A helical surface that mixes oily side chains with polar and charged ones poses a chemical problem: a binder gains by covering the oily groups, but pays for each polar group it takes out of water and leaves without a partner. Here that surface belongs to a WXG100 family type VII secretion target from Clostridium, and the binder is a 125-residue nanobody.

The target sequence is: MDFKLDIGELTNTINEYENIIKTLEEEKENINKTIAELTEAGWSGEAKDKFMEKHIKNQEFYTNLIEDIKYTKNALENEEKPRAVRLKKQSEDFVKGAKYSKHCRFYICFDDLHNESCIS

The starting nanobody is: QVQLVESGGGSVQAGGSLRLSCAASGRFFFAFIMAWFRQAPGKERENVAVIRASGRKTYYAESVKGRFTISRDNAKNTVYLQMNSLKPEDTAVYYCAAGGPFIFRLGEPESYEYWGQGTQVTVSS

Structure prediction before any mutation:
């Protein structure tokens, strides 16, 4: 029924994921830049070594998270949103055919249509 | 919003193989991190395997590495667990679980929003 709303929600989600990807990539870069700056300024020793062990694991986590979000965004953009657009058009064409079919005695099914239920 | 249904459980002799399937209903299966957990009688539920959304990254409990393989078919909304070289200690109810991409602790049950009802796997000596 709400194909237009579904398309809008998908579009907003795609845009949000795009922004999240950019933010995460920037934060990854900024953290490495900060470490480089602190090291240049003399940061060293056991506390830095322990931080770097956790940092490597955190970098792997963010890399995997970014990869998952990119995969999801691409699937929404290239598959789900186009599917929603096609379904909306098919629903619109079906309603046009239902008005014609009503004149030809097949409209009973389409009169019960609330944009989605009669087709399935 | 997502329903998960496991299948493929049963009884098998030690050394045998089983393939579990988890069929997901609902939209956006491709966006979920999927996992298998198991729970033996009297024990806590434990993670067996995890597969990330793309299917390219997988994780295994040490006790099943080299014997179990997790995979997914995003076109069929299905996750699989191929279990080879089964041992009596693999006897448990196996659960399929799904969670969104923002899971920090992949092996923790509380990280997953959706769960199946489980399928029994029994491995006899």
């Amino acid at each position: 029924m709400d194909f237009k709303l579904d398309i809008g929600e998908l579009t907003n989600t795609i845009n949000e994921y795009e922004n999240i990807i950019k933010t995460l990539e920037e934060e990854k870069e900024n953290i490495n830049k900060t470490i480089a700056e602190l090291t240049e300024a003399g940061w060293s020793g056991e506390a830095k070594d322990k931080f770097m062990e956790k940092h490597i694991k955190n970098q792997e986590f963010y890399t995997n998270l970014i990869e998952d979000i990119k995969y999801t965004k691409n699937a929404l953009e290239n598959e789900e949103k186009p599917r929603a657009v096609r379904l909306k058009k098919q629903s619109e064409d079906f309603v046009k055919g239902a008005k014609y079919s009503k004149h030809c005695r097949f409209y009973i099914c389409f009169d019960d249509l609330h944009n989605e239920s009669c087709i399935s | 919003q997502v329903q998960l249904v496991e299948s493929g459980g049963g009884s098998v002799q030690a050394g045998g193989s089983l393939r579990l399937s988890c069929a997901a209903s609902g939209r956006f299966f491709f966006a979920f991190i999927m996992a298998w957990f198991r729970q033996a009688p009297g024990k806590e539920r434990e993670n067996v395997a995890v597969i990330r959304a793309s299917g390219r990254k997988t994780y295994y409990a040490e006790s099943v590495k080299g014997r179990f393989t997790i995979s997914r078919d995003n076109a069929k909304n299905t996750v699989y667990l191929q279990m080879n070289s089964l041992k009596p200690e693999d006897t448990a109810v196996y659960y399929c679980a799904a969670g969104g991409p923002f899971i920090f602790r992949l092996g923790e049950p509380e990280s997953y929003e959706y769960w199946g009802q489980g399928t029994q796997v029994t491995v006899s000596s």

All structures and binding effects described here are inferred by computation, not observed in experiments. Residues are numbered sequentially along each chain rather than by an antibody scheme. Each step alters the parent sequence, meaning the best design so far.

Is p.Phe30Trp a help, a hindrance, or neither for binding the target? Phe30 lies in the binder's first recognition loop, CDR1, and its partners are unknown because the starting design cannot be placed reliably on the target.

A hindrance, by prediction. The variant's placement is also uncertain, so no contact explains why the larger ring fares worse. Phe30 stays.

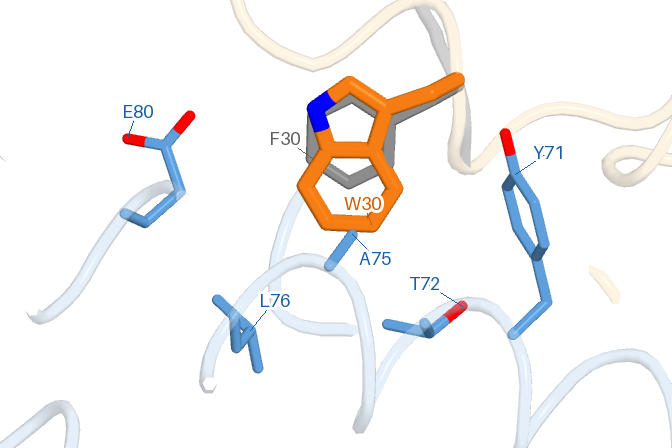
Close-up of p.Phe30Trp with the old binder laid onto the new pose, showing the old side chain in gray, the new one in orange, and target Tyr71, Thr72, Ala75, Leu76 and Glu80 in blue. Throughout, dashed lines are the polar contacts of just the one model drawn; only those that persist from model to model count as bonds in the text.

Does the nanobody bind better with p.Tyr59Pro, which replaces a CDR2 tyrosine that has no established partner?

No, it is predicted to bind worse, and no dependable complex emerges. Proline removes both the phenol ring and a backbone hydrogen-bond donor, and either loss might matter. The replacement is dropped.

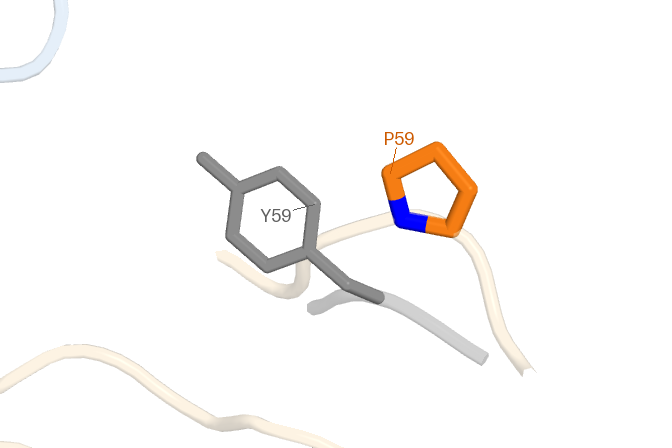
Close-up of p.Tyr59Pro with the old binder laid onto the new pose, and no target residue near enough to draw.

Does p.Phe28Leu, at another CDR1 position whose contacts are unresolved, sacrifice binding strength?

Yes, predicted strength is sacrificed. The complex remains uncertain, so it is only a guess that a branched leucine offers less useful surface than a flat aromatic ring. The parent sequence keeps Phe28.

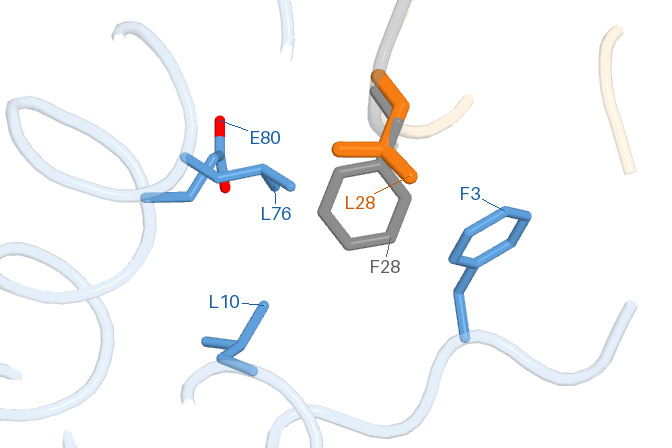
Close-up of p.Phe28Leu with target Phe3, Leu10, Leu76 and Glu80.

Is the nanobody a worse binder than the parent sequence after p.Ser54Asn? The small CDR2 serine has no contacts that can be trusted in the starting design.

Yes, it is modelled to bind worse. Asparagine puts a bulkier amide in place of the hydroxyl, but without a credible arrangement of the two proteins the cause stays open. Ser54 is retained.

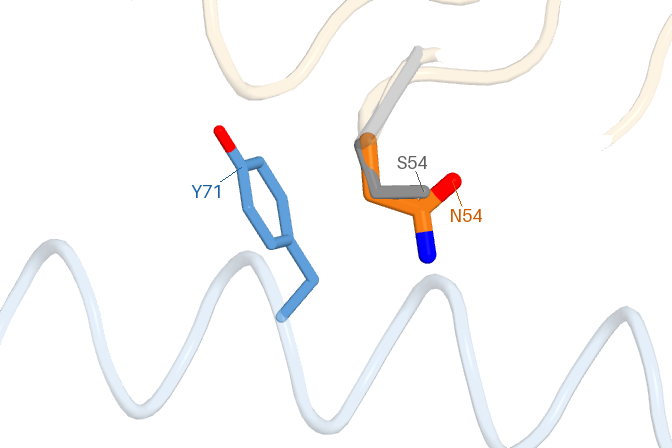
Close-up of p.Ser54Asn with target Tyr71.

Is binding increased, decreased or unchanged by p.Phe30Leu, which trades that CDR1 ring, its partners still undefined, for an aliphatic side chain?

Decreased, in the computation, and again the binder has no reliable placement. Since a larger and a smaller hydrophobic residue both fare worse, the shape of phenylalanine may matter beyond its oiliness. The parent sequence is unchanged.

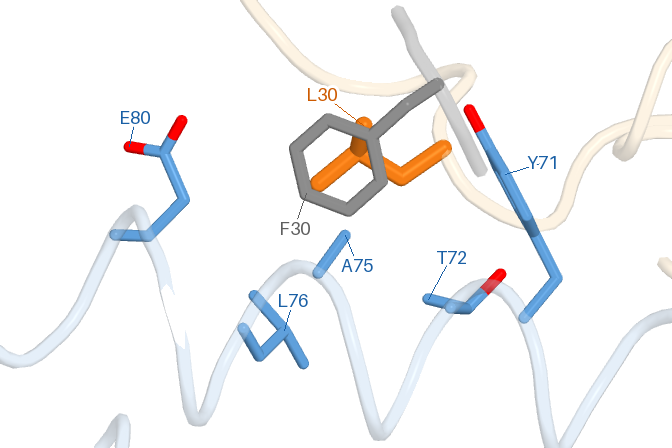
Close-up of p.Phe30Leu with target Tyr71, Thr72, Ala75, Leu76 and Glu80.

What is your verdict on p.Phe30Thr and p.Ile33Leu in CDR1 together with p.Phe104Gly in CDR3: a help, a hindrance, or neither? None of the old residues can be assigned a target partner.

A predicted hindrance, with the interface still unresolved. Removing two aromatic rings plausibly costs packing surface, but no single replacement can be blamed, and all three are discarded.

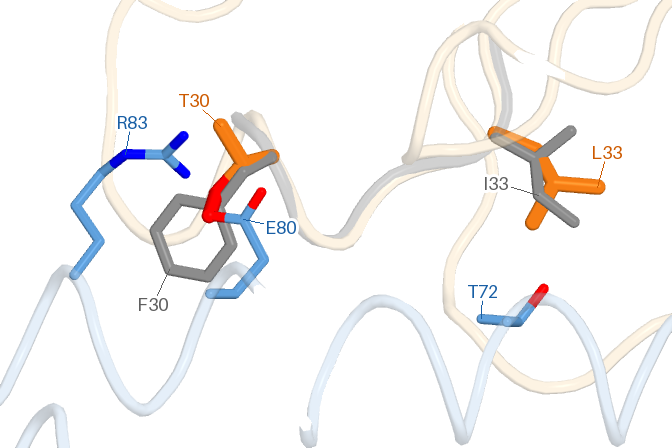
Close-up of p.Phe30Thr and p.Ile33Leu with the old binder laid onto the new pose, showing target Thr72, Glu80 and Arg83.

Does the nanobody bind better with p.Phe104Tyr? This step adds a hydroxyl to a CDR3 ring whose contacts are unknown in the parent sequence.

Yes, it is predicted to bind better, and the complex can now be modelled with confidence. Binder Tyr104 hydrogen-bonds to target Asn58 and rests against target Phe61. The likely advantage is that the ring covers a nonpolar neighbor while the hydroxyl supplies a directional bond that phenylalanine cannot make. This variant becomes the parent sequence.

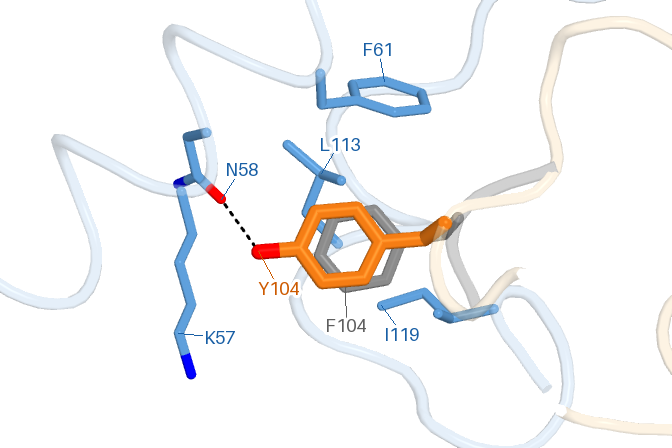
Close-up of p.Phe104Tyr with the old binder laid onto the new pose, showing target Lys57, Asn58, Phe61, Leu113 and Ile119.

Does p.Phe102Val sacrifice binding strength? In the parent sequence, this CDR3 phenylalanine presses against target Leu65.

Yes, a great deal of predicted strength is lost, and the binder's position on the target becomes uncertain again. Valine is hydrophobic too, but it is short and branches close to the backbone, so it probably cannot fill the space that the ring occupies. Phe102 stays.

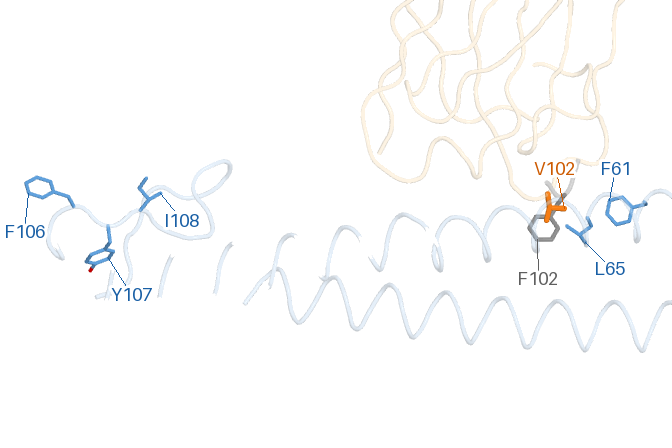
Close-up of p.Phe102Val with target Phe61, Leu65, Phe106, Tyr107 and Ile108.

Is the nanobody a worse binder after p.Ala53Pro, which replaces a CDR2 alanine lying against target Tyr71?

No, it is predicted to bind far better. Pro53 keeps the contact with target Tyr71 and also fits against target Asp68. Proline's ring offers more nonpolar surface and restricts the backbone, which may hold the loop in a shape that suits the helix. The replacement is carried forward.

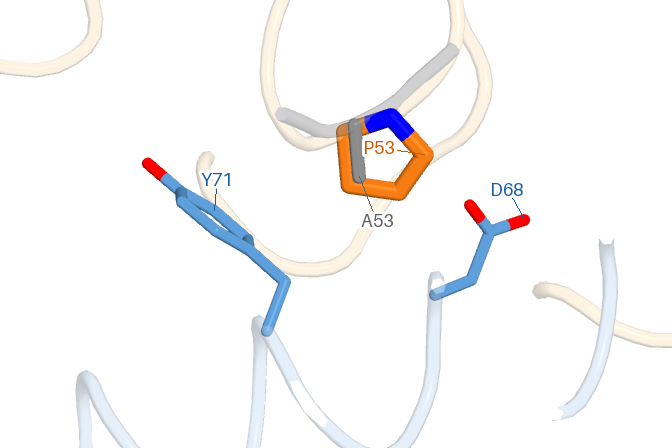
Close-up of p.Ala53Pro with target Asp68 and Tyr71.

Would you class binding as increased, decreased or unchanged after p.Tyr59Asn in CDR2 plus p.Ile103Leu and p.Tyr104Trp in CDR3? Beforehand, binder Tyr59 hydrogen-bonds to target Asn64, Ile103 grazes target Phe61, and Tyr104 engages target Asn58 and Phe61.

Decreased, according to the prediction. Binder Asn59 finds no lasting partner, Leu103 still only grazes target Phe61, and Trp104 lies against that ring without bonding to target Asn58. Binder Phe102 gains a contact with target Ile69. The lost tyrosine hydrogen bonds are a plausible cause, though this step cannot separate the replacements. None is kept.

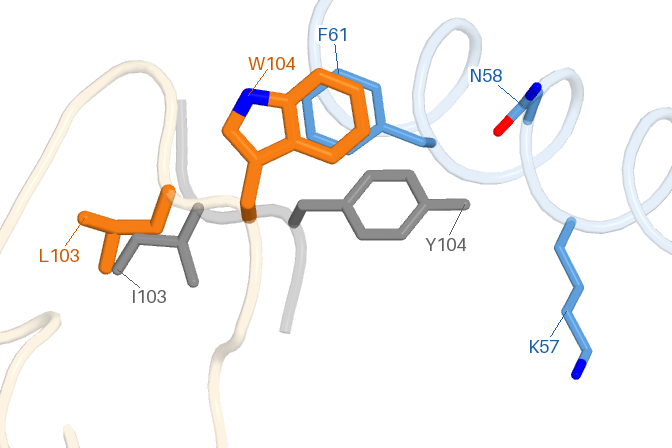
Close-up of p.Tyr104Trp and p.Ile103Leu with target Lys57, Asn58 and Phe61.

Are p.Phe32Tyr in CDR1, p.Lys57Val in CDR2 and p.Gly100Ser in CDR3 jointly a help, a hindrance, or neither? Binder Lys57 makes a hydrogen bond to target Asn64 and a salt bridge with target Glu67, while Phe32 and Gly100 have no consistent contact with the target.

A help, as computed. Binder Val57 only brushes target Asn64, Tyr32 and Ser100 make no sustained contact, and binder Pro101 now settles against target Asp68. These contacts do not readily explain the gain. Exposed salt bridges are often worth little, and the loops may be better shaped, but the credit belongs to the group. All three enter the parent sequence.

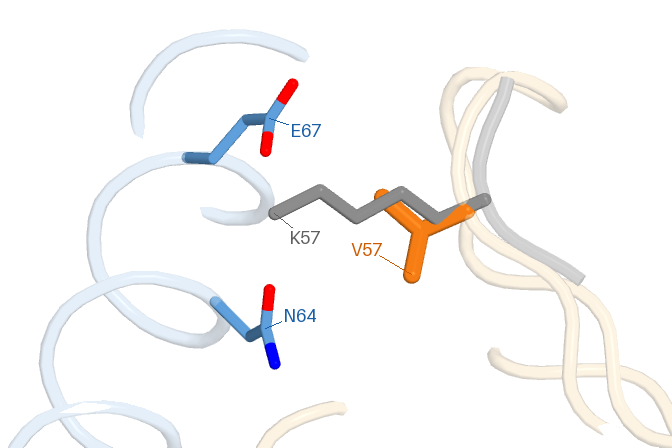
Close-up of the binder's p.Lys57Val with target Asn64 and Glu67.

Does the nanobody bind better with p.Gly107Asp, p.Glu108Arg and p.Glu113Asp, all at CDR3 positions that lack a regular target partner?

No, predicted binding is about the same. The new residues do not engage the target steadily either, which probably explains why even a charge reversal matters little. The parent sequence stands.

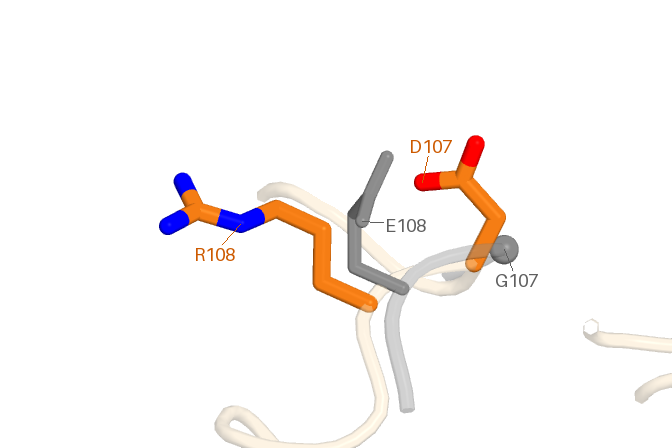
Close-up of p.Gly107Asp and p.Glu108Arg, with no target residue close enough to draw.

Does p.Pro53Ala sacrifice binding strength? It restores the original CDR2 residue where proline now nestles against target Asp68 and Tyr71.

Yes, modelled strength is sacrificed. Ala53 touches target Asp68 and forms a backbone hydrogen bond to it, but loses target Tyr71. Binder Ser54 gains its own backbone hydrogen bond to that aspartate and a contact with target Glu67, while binder Val57 sits more closely on target Asn64. Added contacts evidently need not mean a better design. Proline is preferred in both directions of this exchange, perhaps for its stiffness and fit, and it stays.

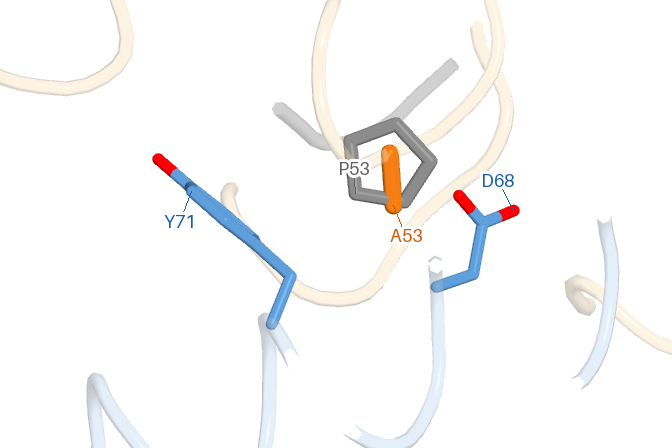
Close-up of p.Pro53Ala with target Asp68 and Tyr71.

Is the nanobody a worse binder than the parent sequence after p.Arg27Leu? This CDR1 arginine forms salt bridges with target Asp6 and Glu80.

Yes, it is expected to bind worse. Leu27 holds no stable contact, the binder shifts on the target, and binder Phe28 loses touch with target Leu10. Leucine cannot pair with carboxylates, and the shift suggests that the arginine helps position its aromatic neighbor. Arg27 is retained.

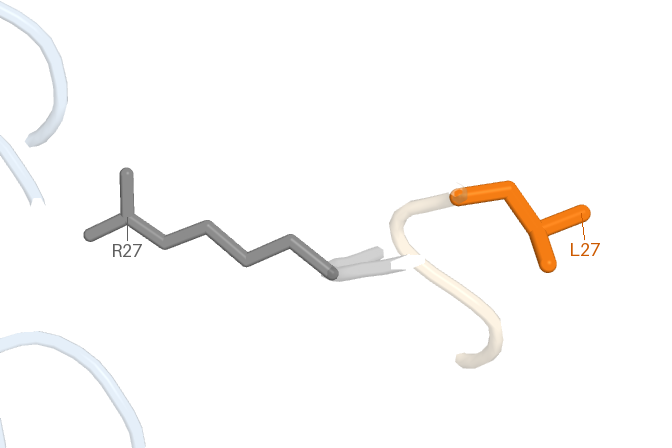
Close-up of p.Arg27Leu with the old binder laid onto the new pose, and no target residue within drawing range.

Is binding increased, decreased or unchanged by p.Glu113Asp alone, at a CDR3 glutamate with no persistent target contact?

Essentially unchanged, by prediction. Aspartate keeps the charge on a shorter side chain and likewise finds no steady partner, so the interface presumably feels little difference. The replacement is not adopted.

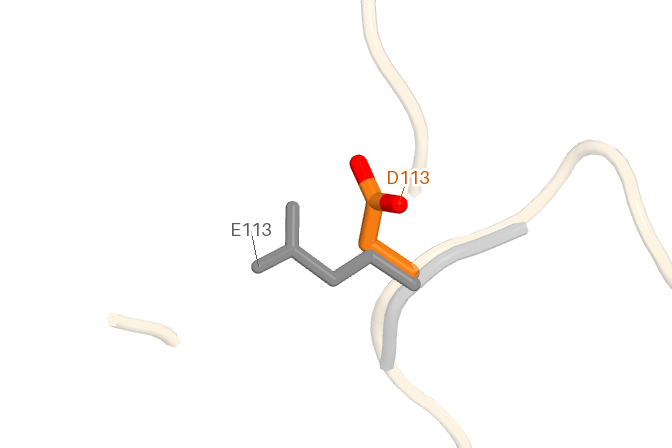
Close-up of p.Glu113Asp, with no target residue near enough to show.

The best design overall carries p.Phe32Tyr, p.Ala53Pro, p.Lys57Val, p.Gly100Ser and p.Phe104Tyr. It has a confidently modelled interface and is predicted to bind far better than the start.

Its sequence is: QVQLVESGGGSVQAGGSLRLSCAASGRFFFAYIMAWFRQAPGKERENVAVIRPSGRVTYYAESVKGRFTISRDNAKNTVYLQMNSLKPEDTAVYYCAAGSPFIYRLGEPESYEYWGQGTQVTVSS

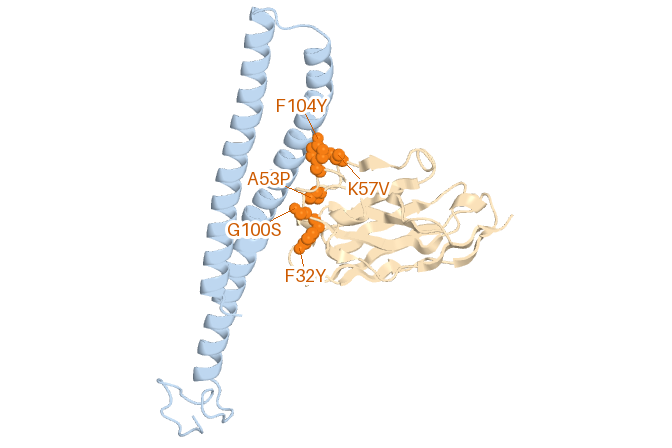
The whole final complex, with the target in pale blue, the binder in pale orange, and side chains that differ from the start as orange spheres.

Against this target, the predictions favor aromatic rings over the nonpolar parts of the helices, with matched polar groups alongside. In CDR1, that means a positive Arg27 for target Asp6 and Glu80, Phe28 for target Leu10 and Leu76, and Phe30 for target Thr72, Ala75, Leu76 and Glu80. In CDR3, it means Phe102 over target Leu65 and Ile69, and Tyr104 offering a ring to target Phe61 and a hydrogen bond to target Asn58.

In CDR2, they favor a rigid Pro53 against target Asp68 and Tyr71 and a small Ser54 against that same tyrosine. Binder Tyr59 bonds to target Asn64 and also seems worth keeping. Other modelled contacts are untested by replacement: binder Arg52 lies against target Asn64 and forms a salt bridge with target Asp68, binder Ala31 and Pro101 meet target Thr72 and Asp68 respectively, and framework Asn74 hydrogen-bonds to target Tyr71.

The predictions argue against shrinking the binder's rings at 28, 30 or 102, enlarging residues 30 or 54, returning 53 to alanine, or giving up the arginine at 27 or the hydroxyl at 104. They tolerate the changes tried at 107, 108 and 113, and even the loss of binder Lys57 alongside its companion replacements, so each salt bridge is best judged in its own setting.